A largely helical surface that mixes aliphatic side chains with small polar groups and charges of both signs poses a double problem: a binder must cover the nonpolar parts without stranding the polar ones away from water. Such was the site on the anti-sigma factor antagonist from an unclassified Amycolatopsis, and the binder was a nanobody. All structures and binding outcomes here were estimated by computation, and none was measured.

The target sequence was: METPRPDGTGPANDLLTVTRQSAGDGDVSVRARGEVDASTSPVLEDALTAELAGGPRRLTLDLDSVTFFSSAGISTLVTVQGRCADRGTRFVVLAPRRVRRVIGLAGIDRVVTVLDSGAPGPGGT

The starting nanobody, numbered sequentially and not by an antibody scheme, was: QVQLVESGGGLVQAGGSLRLSCAASGSISGIDLMGWYRQAPGKQRELVAAIFEGDNIFYADSVKGRFTLSRDNAKNTVYLQMNSLKPEDTAVYYCNVLKGRSYWGQGTQVTVSS

The two are predicted to dock like this:
Amino acid sequence: METPRPDGTGPANDLLTVTRQSAGDGDVSVRARGEVDASTSPVLEDALTAELAGGPRRLTLDLDSVTFFSSAGISTLVTVQGRCADRGTRFVVLAPRRVRRVIGLAGIDRVVTVLDSGAPGPGGT
Amino acid sequence: QVQLVESGGGLVQAGGSLRLSCAASGSISGIDLMGWYRQAPGKQRELVAAIFEGDNIFYADSVKGRFTLSRDNAKNTVYLQMNSLKPEDTAVYYCNVLKGRSYWGQGTQVTVSS
Repeated sequence: METPRPDGTGPANDLLTVTRQSAGDGDVSVRARGEVDASTSPVLEDALTAELAGGPRRLTLDLDSVTFFSSAGISTLVTVQGRCADRGTRFVVLAPRRVRRVIGLAGIDRVVTVLDSGAPGPGGT
Repeated sequence: QVQLVESGGGLVQAGGSLRLSCAASGSISGIDLMGWYRQAPGKQRELVAAIFEGDNIFYADSVKGRFTLSRDNAKNTVYLQMNSLKPEDTAVYYCNVLKGRSYWGQGTQVTVSS
């Protein structure tokens, strides 16, 4: 059976695009671009959950191109963290300062690993 | 280890109310999150409401204003007061604790008839 995957353009919602950046050696990286709110967060959650089906050792979500991040995004991060924890997948979120501020105010930074999206390129840990 | 006991589910008419409770016991220090998920038939499990350290409370947008999460710290129990229930709220509700890993209750059925 073939399950066509969108190329990261949200056909029902142009406010958020989610694309796989890389996959290999048990690591999967996904990038979101645009706005994460109640109408778009299901698209993000579905995309991340689909990547967990492959059983990766690490799932990275890059939010550097996200321009708006609401409480619905918080729900998505907490939910995906729980799913990753259950599967033994390490979940890491790369976020710009504007998104990290929202995450910090919500108090989830003890639950979800959040790093600066502008930090390391090739030398990142 | 963490043990979770849920109660309070049932059948209710649309517009009605139910109150769920979940008591945590065992190794309960250092809990990062305690709250409720739900899973409707054929759908994935979704976060409904959760309390984090520092008493920050999160609600899914679909329940905000209708559901209220509260905690009794002396009993390590959370309560989900569910008002103005809709048929779309029909699901198995699971208590969840995140403490290094996820711990889950057995689930309690909530059925909202029209």

Each design was compared with the baseline, the best sequence up to that point. The first baseline was the starting nanobody, which had no reliable placement on the target.

The first change was Ser102→Asp in the binder's CDR3, and the predicted outcome was a decline in binding. A small hydroxyl gave way to a negatively charged carboxylate. Neither version had a dependable pose, so no contact could explain the decline.

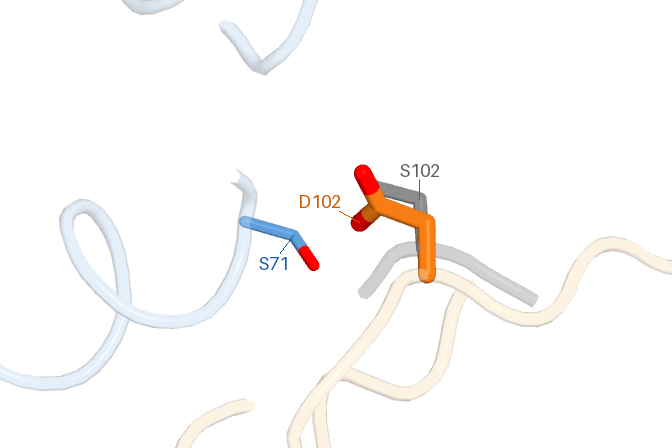
Ser102→Asp is shown with target Ser71, the old binder laid onto the new pose, with the old side chain gray, the new one orange and target residues blue. The close-ups each come from a single predicted structure, whose polar contacts are dashed; the text counts only contacts that most of the models share.

When Ser102→Gly was modeled, the complex was destabilized. Glycine removed the side chain and allowed the loop more backbone freedom, but the binder's position remained uncertain, and so did the cause.

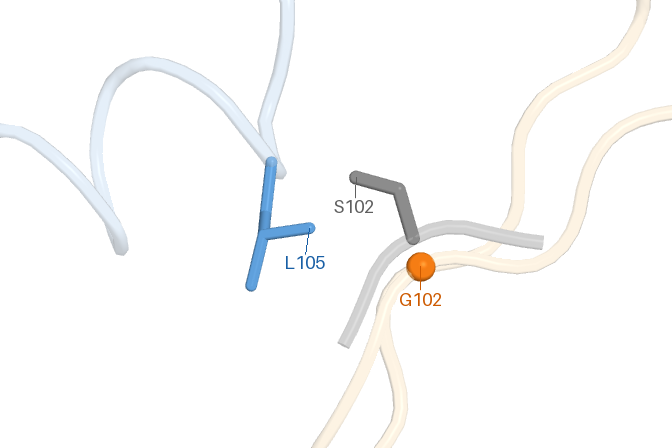
Ser102→Gly is shown with target Leu105, the old binder laid onto the new pose.

Introduced into CDR3, Leu98→Met compromised the predicted affinity. The side chain stayed nonpolar while trading its branch for a longer, more flexible thioether. There were no trustworthy contacts to compare.

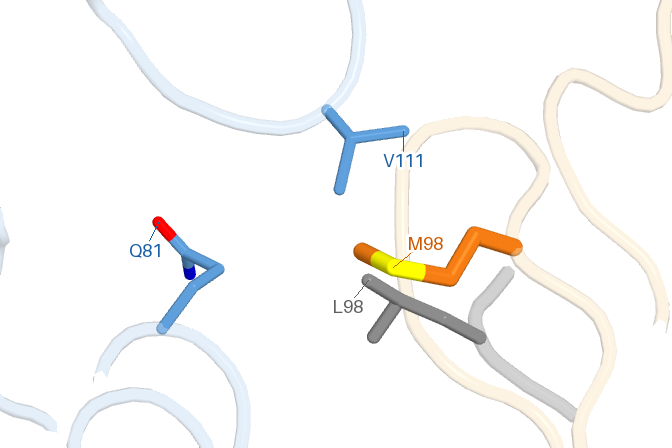
Leu98→Met is shown with target Gln81 and Val111.

For the binder carrying Phe52→Arg in CDR2, the computed association was disfavored relative to the baseline. An aromatic ring became a long, positively charged side chain that is costly to bury, and the nanobody still had no settled orientation.

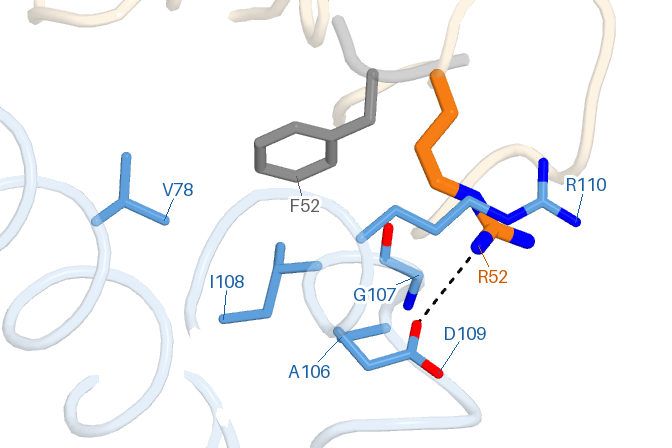
Phe52→Arg is shown with target Val78 and the stretch from Ala106 to Arg110.

Another change at that position, Phe52→Ser, also brought a predicted decline. Its placement was unresolved too. With both a large and a small polar replacement faring worse, a tentative inference was that the ring's nonpolar surface was useful.

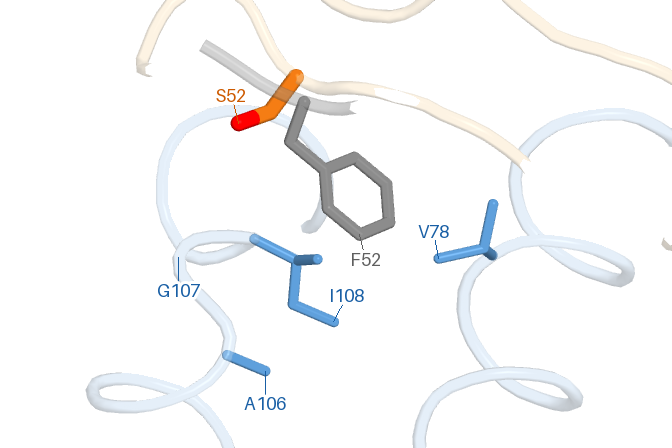
Phe52→Ser is shown with target Val78, Ala106, Gly107 and Ile108.

Modeling Phe58→Leu in CDR2 gave a less stable complex. Leucine kept the hydrophobic character but gave up the broad, flat ring, and the pose was too doubtful to show what that cost at the interface.

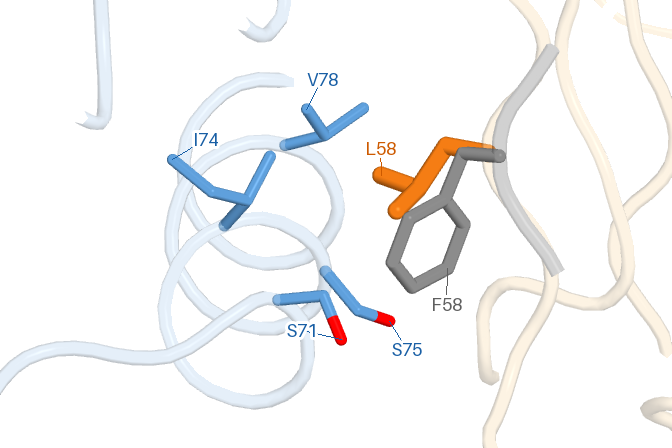
Phe58→Leu is shown with target Ser71, Ile74, Ser75 and Val78.

With Phe58→Tyr in the binder, the expected affinity was reduced. Here the ring remained and gained a hydroxyl, suggesting that aromatic character alone was not enough, though no reliable contacts were available to confirm this.

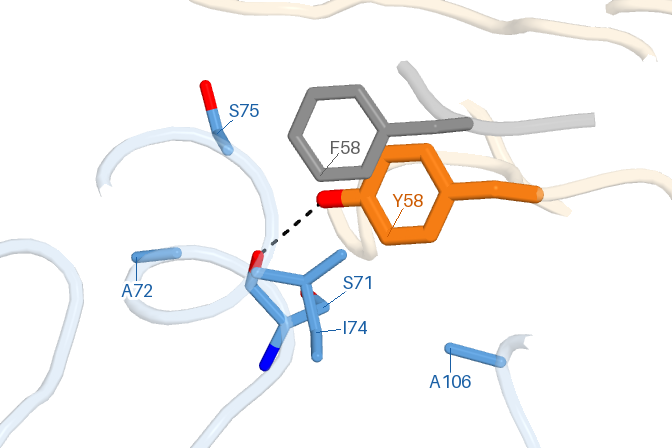
Phe58→Tyr is shown with target Ser71, Ala72, Ile74, Ser75 and Ala106.

For the design carrying Ser102→Arg, association was predicted to be less favorable than for the baseline. No definite binding mode emerged. A negative charge, a positive charge and removal of the side chain had each fared worse than serine here, and the starting sequence remained the baseline.

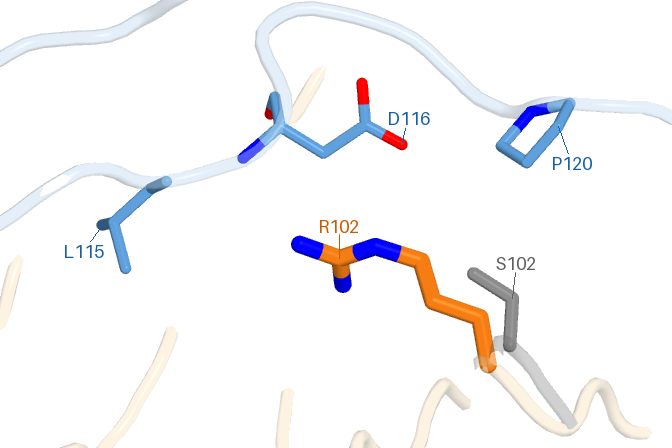
Ser102→Arg is shown with target Leu115, Asp116 and Pro120, the old binder laid onto the new pose.

The change Glu53→Val was made in CDR2, and the outcome was a large improvement in predicted binding. The nanobody now took a well-defined position, with its Val53 resting against target Arg110. Glutamate might seem the natural partner for arginine, but arginine also offers a hydrocarbon stem and a flat face, which a compact nonpolar side chain can cover without the cost of dehydrating a carboxylate. That was a plausible reason for the gain, and Val53 was carried forward.

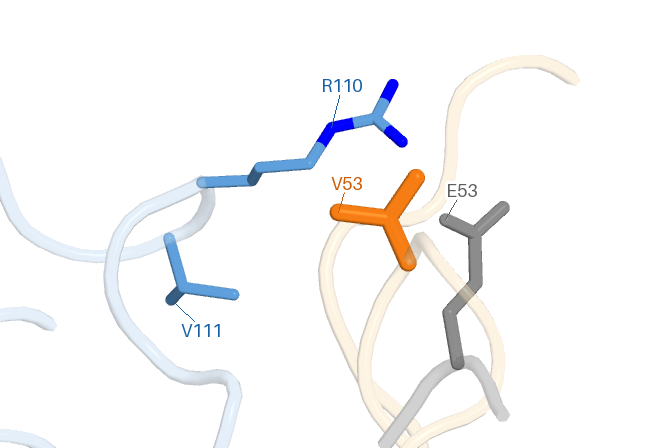
Glu53→Val is shown with target Arg110 and Val111.

When Asn56→Lys in CDR2 was modeled on this new baseline, the complex was strongly destabilized. Binder Asn56 had lain against target Ala106 and Gly107, where a helix runs into a loop, and with lysine the defined pose disappeared. Such small residues leave the target backbone accessible, which probably suited a short, neutral amide better than a long cation.

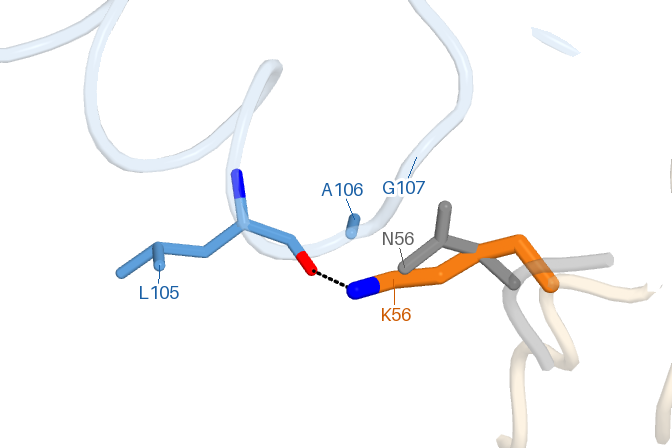
Asn56→Lys is shown with target Leu105, Ala106 and Gly107.

Introduced into the binder, Val53→Ser severely compromised the predicted affinity. The packing against target Arg110 gave way to an uncertain placement. Since neither glutamate nor neutral serine supported the pose, valine's advantage seemed to lie in its branched nonpolar surface, beyond the mere removal of a charge.

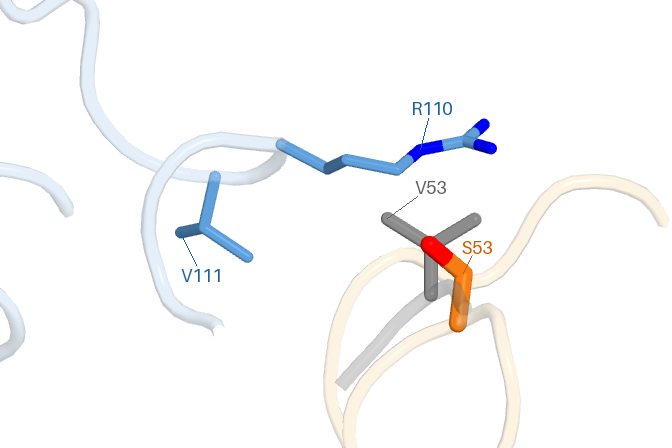
Val53→Ser is shown with target Arg110 and Val111.

For the binder carrying Leu33→Asp in CDR1, the computed association was heavily disfavored. Leu33 had only grazed target Val78 and Val111, yet the aspartate design could no longer be placed with confidence. A carboxylate beside two valines would lose water without gaining a polar partner, which may be why so light a contact was so sensitive.

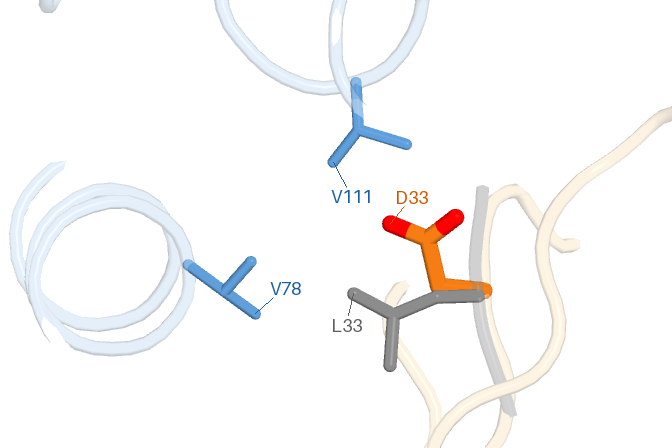
Leu33→Asp is shown with target Val78 and Val111, the variant laid onto the earlier design's pose.

The neighboring CDR1 change, Asp32→Lys, produced a large predicted improvement. Aspartate had brushed target Val111, and lysine made similarly faint contact with Arg110 and Val111. Elsewhere, binder Asn56 gained a hydrogen bond to the backbone of target Leu105. The local contacts did not explain the gain, especially with a lysine now near an arginine; a small shift in seating or broader attraction to this acidic target may have contributed. Lys32 joined Val53 in the baseline.

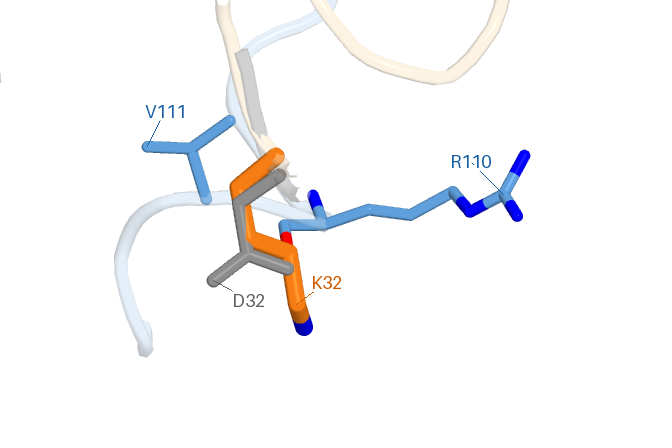
Asp32→Lys is shown with target Arg110 and Val111.

When Phe58→Leu was modeled in this background, the complex was greatly destabilized. The binder's ring had covered target Ser71, Ile74 and Ser75, about one turn of helix, whereas the leucine design had no dependable pose. A flat ring probably spanned this patch better than a smaller, branched side chain could.

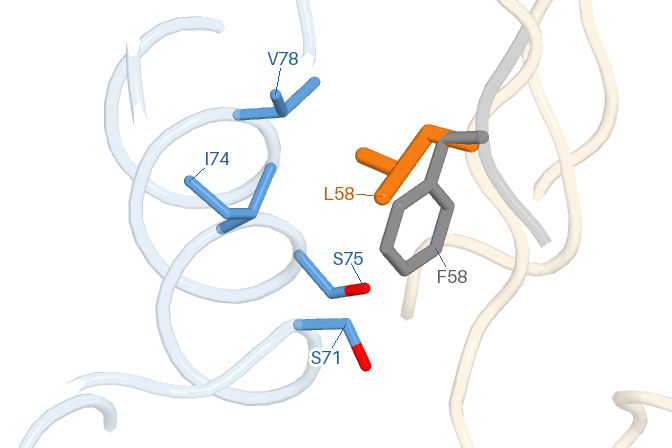
Phe58→Leu is shown with target Ser71, Ile74, Ser75 and Val78.

Introduced into CDR3, Ser102→Gln improved the predicted affinity. Serine had made a hydrogen bond through its backbone to target Asp86. Glutamine kept that bond, added hydrogen bonds to Asp86 and to the backbone of target Gly82, and packed against both residues. Its longer, neutral amide apparently reached partners that serine could not, outweighing the loss of a hydrogen bond between binder Tyr37 and target Thr79. Aspartate, glycine and arginine had been tried before the binder had a defined pose, so they were not direct comparisons. Gln102 was kept.

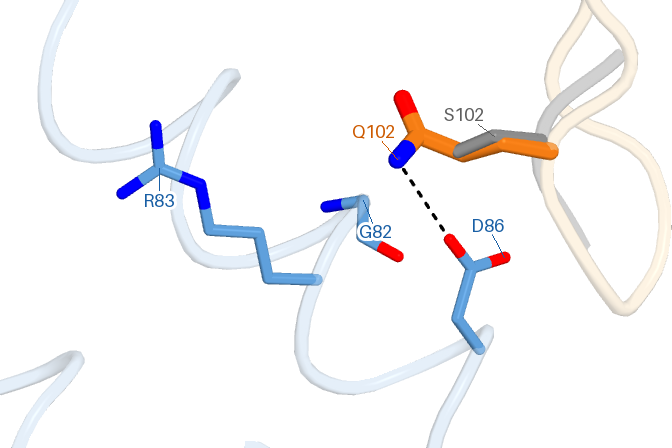
Ser102→Gln is shown with target Gly82, Arg83 and Asp86.

For the binder carrying Leu98→Phe, the predicted association was far less favorable than for the baseline. Leucine had lightly touched target Gln81, Gly82, Ala85 and Val111, and phenylalanine packed more fully against Gln81, Ala85 and Val111. Those closer contacts did not account for the decline, although the rigid ring may have been awkward to accommodate. Methionine had also fared worse in the starting sequence, consistent with a preference for leucine's shape.

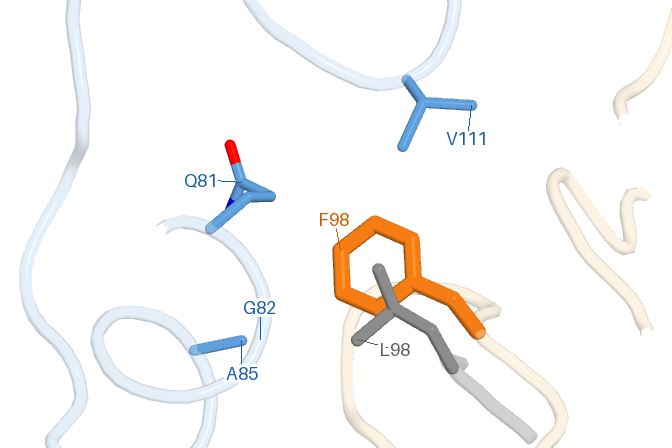
Leu98→Phe is shown with target Gln81, Gly82, Ala85 and Val111.

The change Phe58→Leu was made again with Gln102 present, and the outcome was a large decline in predicted binding. This time the pose remained interpretable. Leucine still met target Ile74 and Ser75 but no longer packed against Ser71, and binder Gln44 lost its hydrogen bond to target Asp46. Leucine had now fared worse in three backgrounds, supporting the inference that the ring's reach helped seat the nanobody.

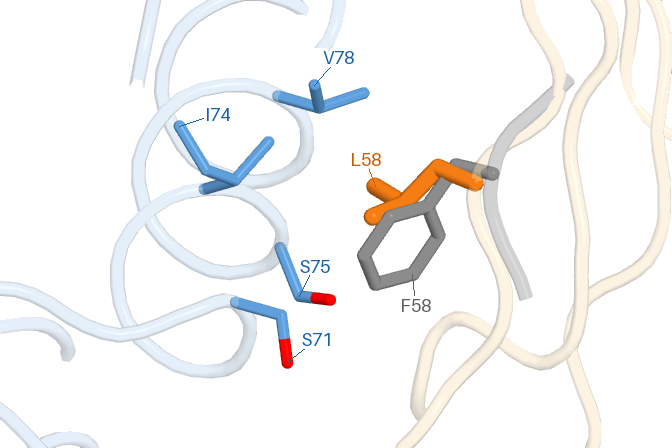
Phe58→Leu is shown with target Ser71, Ile74, Ser75 and Val78.

The best design overall combined Asp32→Lys, Glu53→Val and Ser102→Gln. It had a confidently modeled interface and was predicted to bind far better than the starting nanobody.

Its sequence was: QVQLVESGGGLVQAGGSLRLSCAASGSISGIKLMGWYRQAPGKQRELVAAIFVGDNIFYADSVKGRFTLSRDNAKNTVYLQMNSLKPEDTAVYYCNVLKGRQYWGQGTQVTVSS

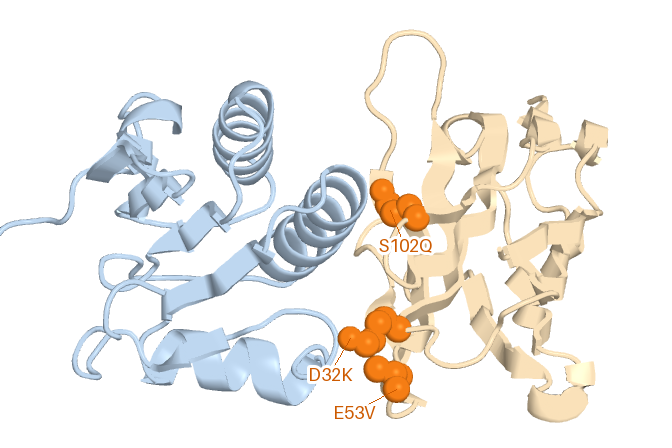
The whole final complex is shown with the target pale blue, the binder pale orange and the side chains that differ from the start as orange spheres.

Taken together, the predictions favored nonpolar coverage of the target's aliphatic surface, supported by well-placed hydrogen bonds. In CDR2 that meant Phe52 against target Val78, Ile108 and Val111, Phe58 across target Ser71, Ile74 and Ser75, a compact hydrophobic Val53 against target Arg110, and the short amide of Asn56 beside target Ala106 and Gly107. In CDR3 they favored the longer amide of Gln102 for bonding to target Gly82 and Asp86, and in CDR1 lysine over aspartate at position 32, for reasons that remained unclear. The binder's framework also took part, through positions that were never varied: Leu47 lay against target Ser75 and Val78, while Gln44 and Asp61 hydrogen-bonded to target Asp46 and Ser71, respectively.

The predictions disfavored polar or charged replacements at binder positions 52 and 53, aspartate at 33, lysine at 56, leucine or tyrosine at 58, and methionine or phenylalanine at 98. The evidence from the poorly placed starting sequence, including that against aspartate, glycine and arginine at 102, was the least secure. Even at the lightly engaged positions 33 and 98, the predictions favored keeping leucine.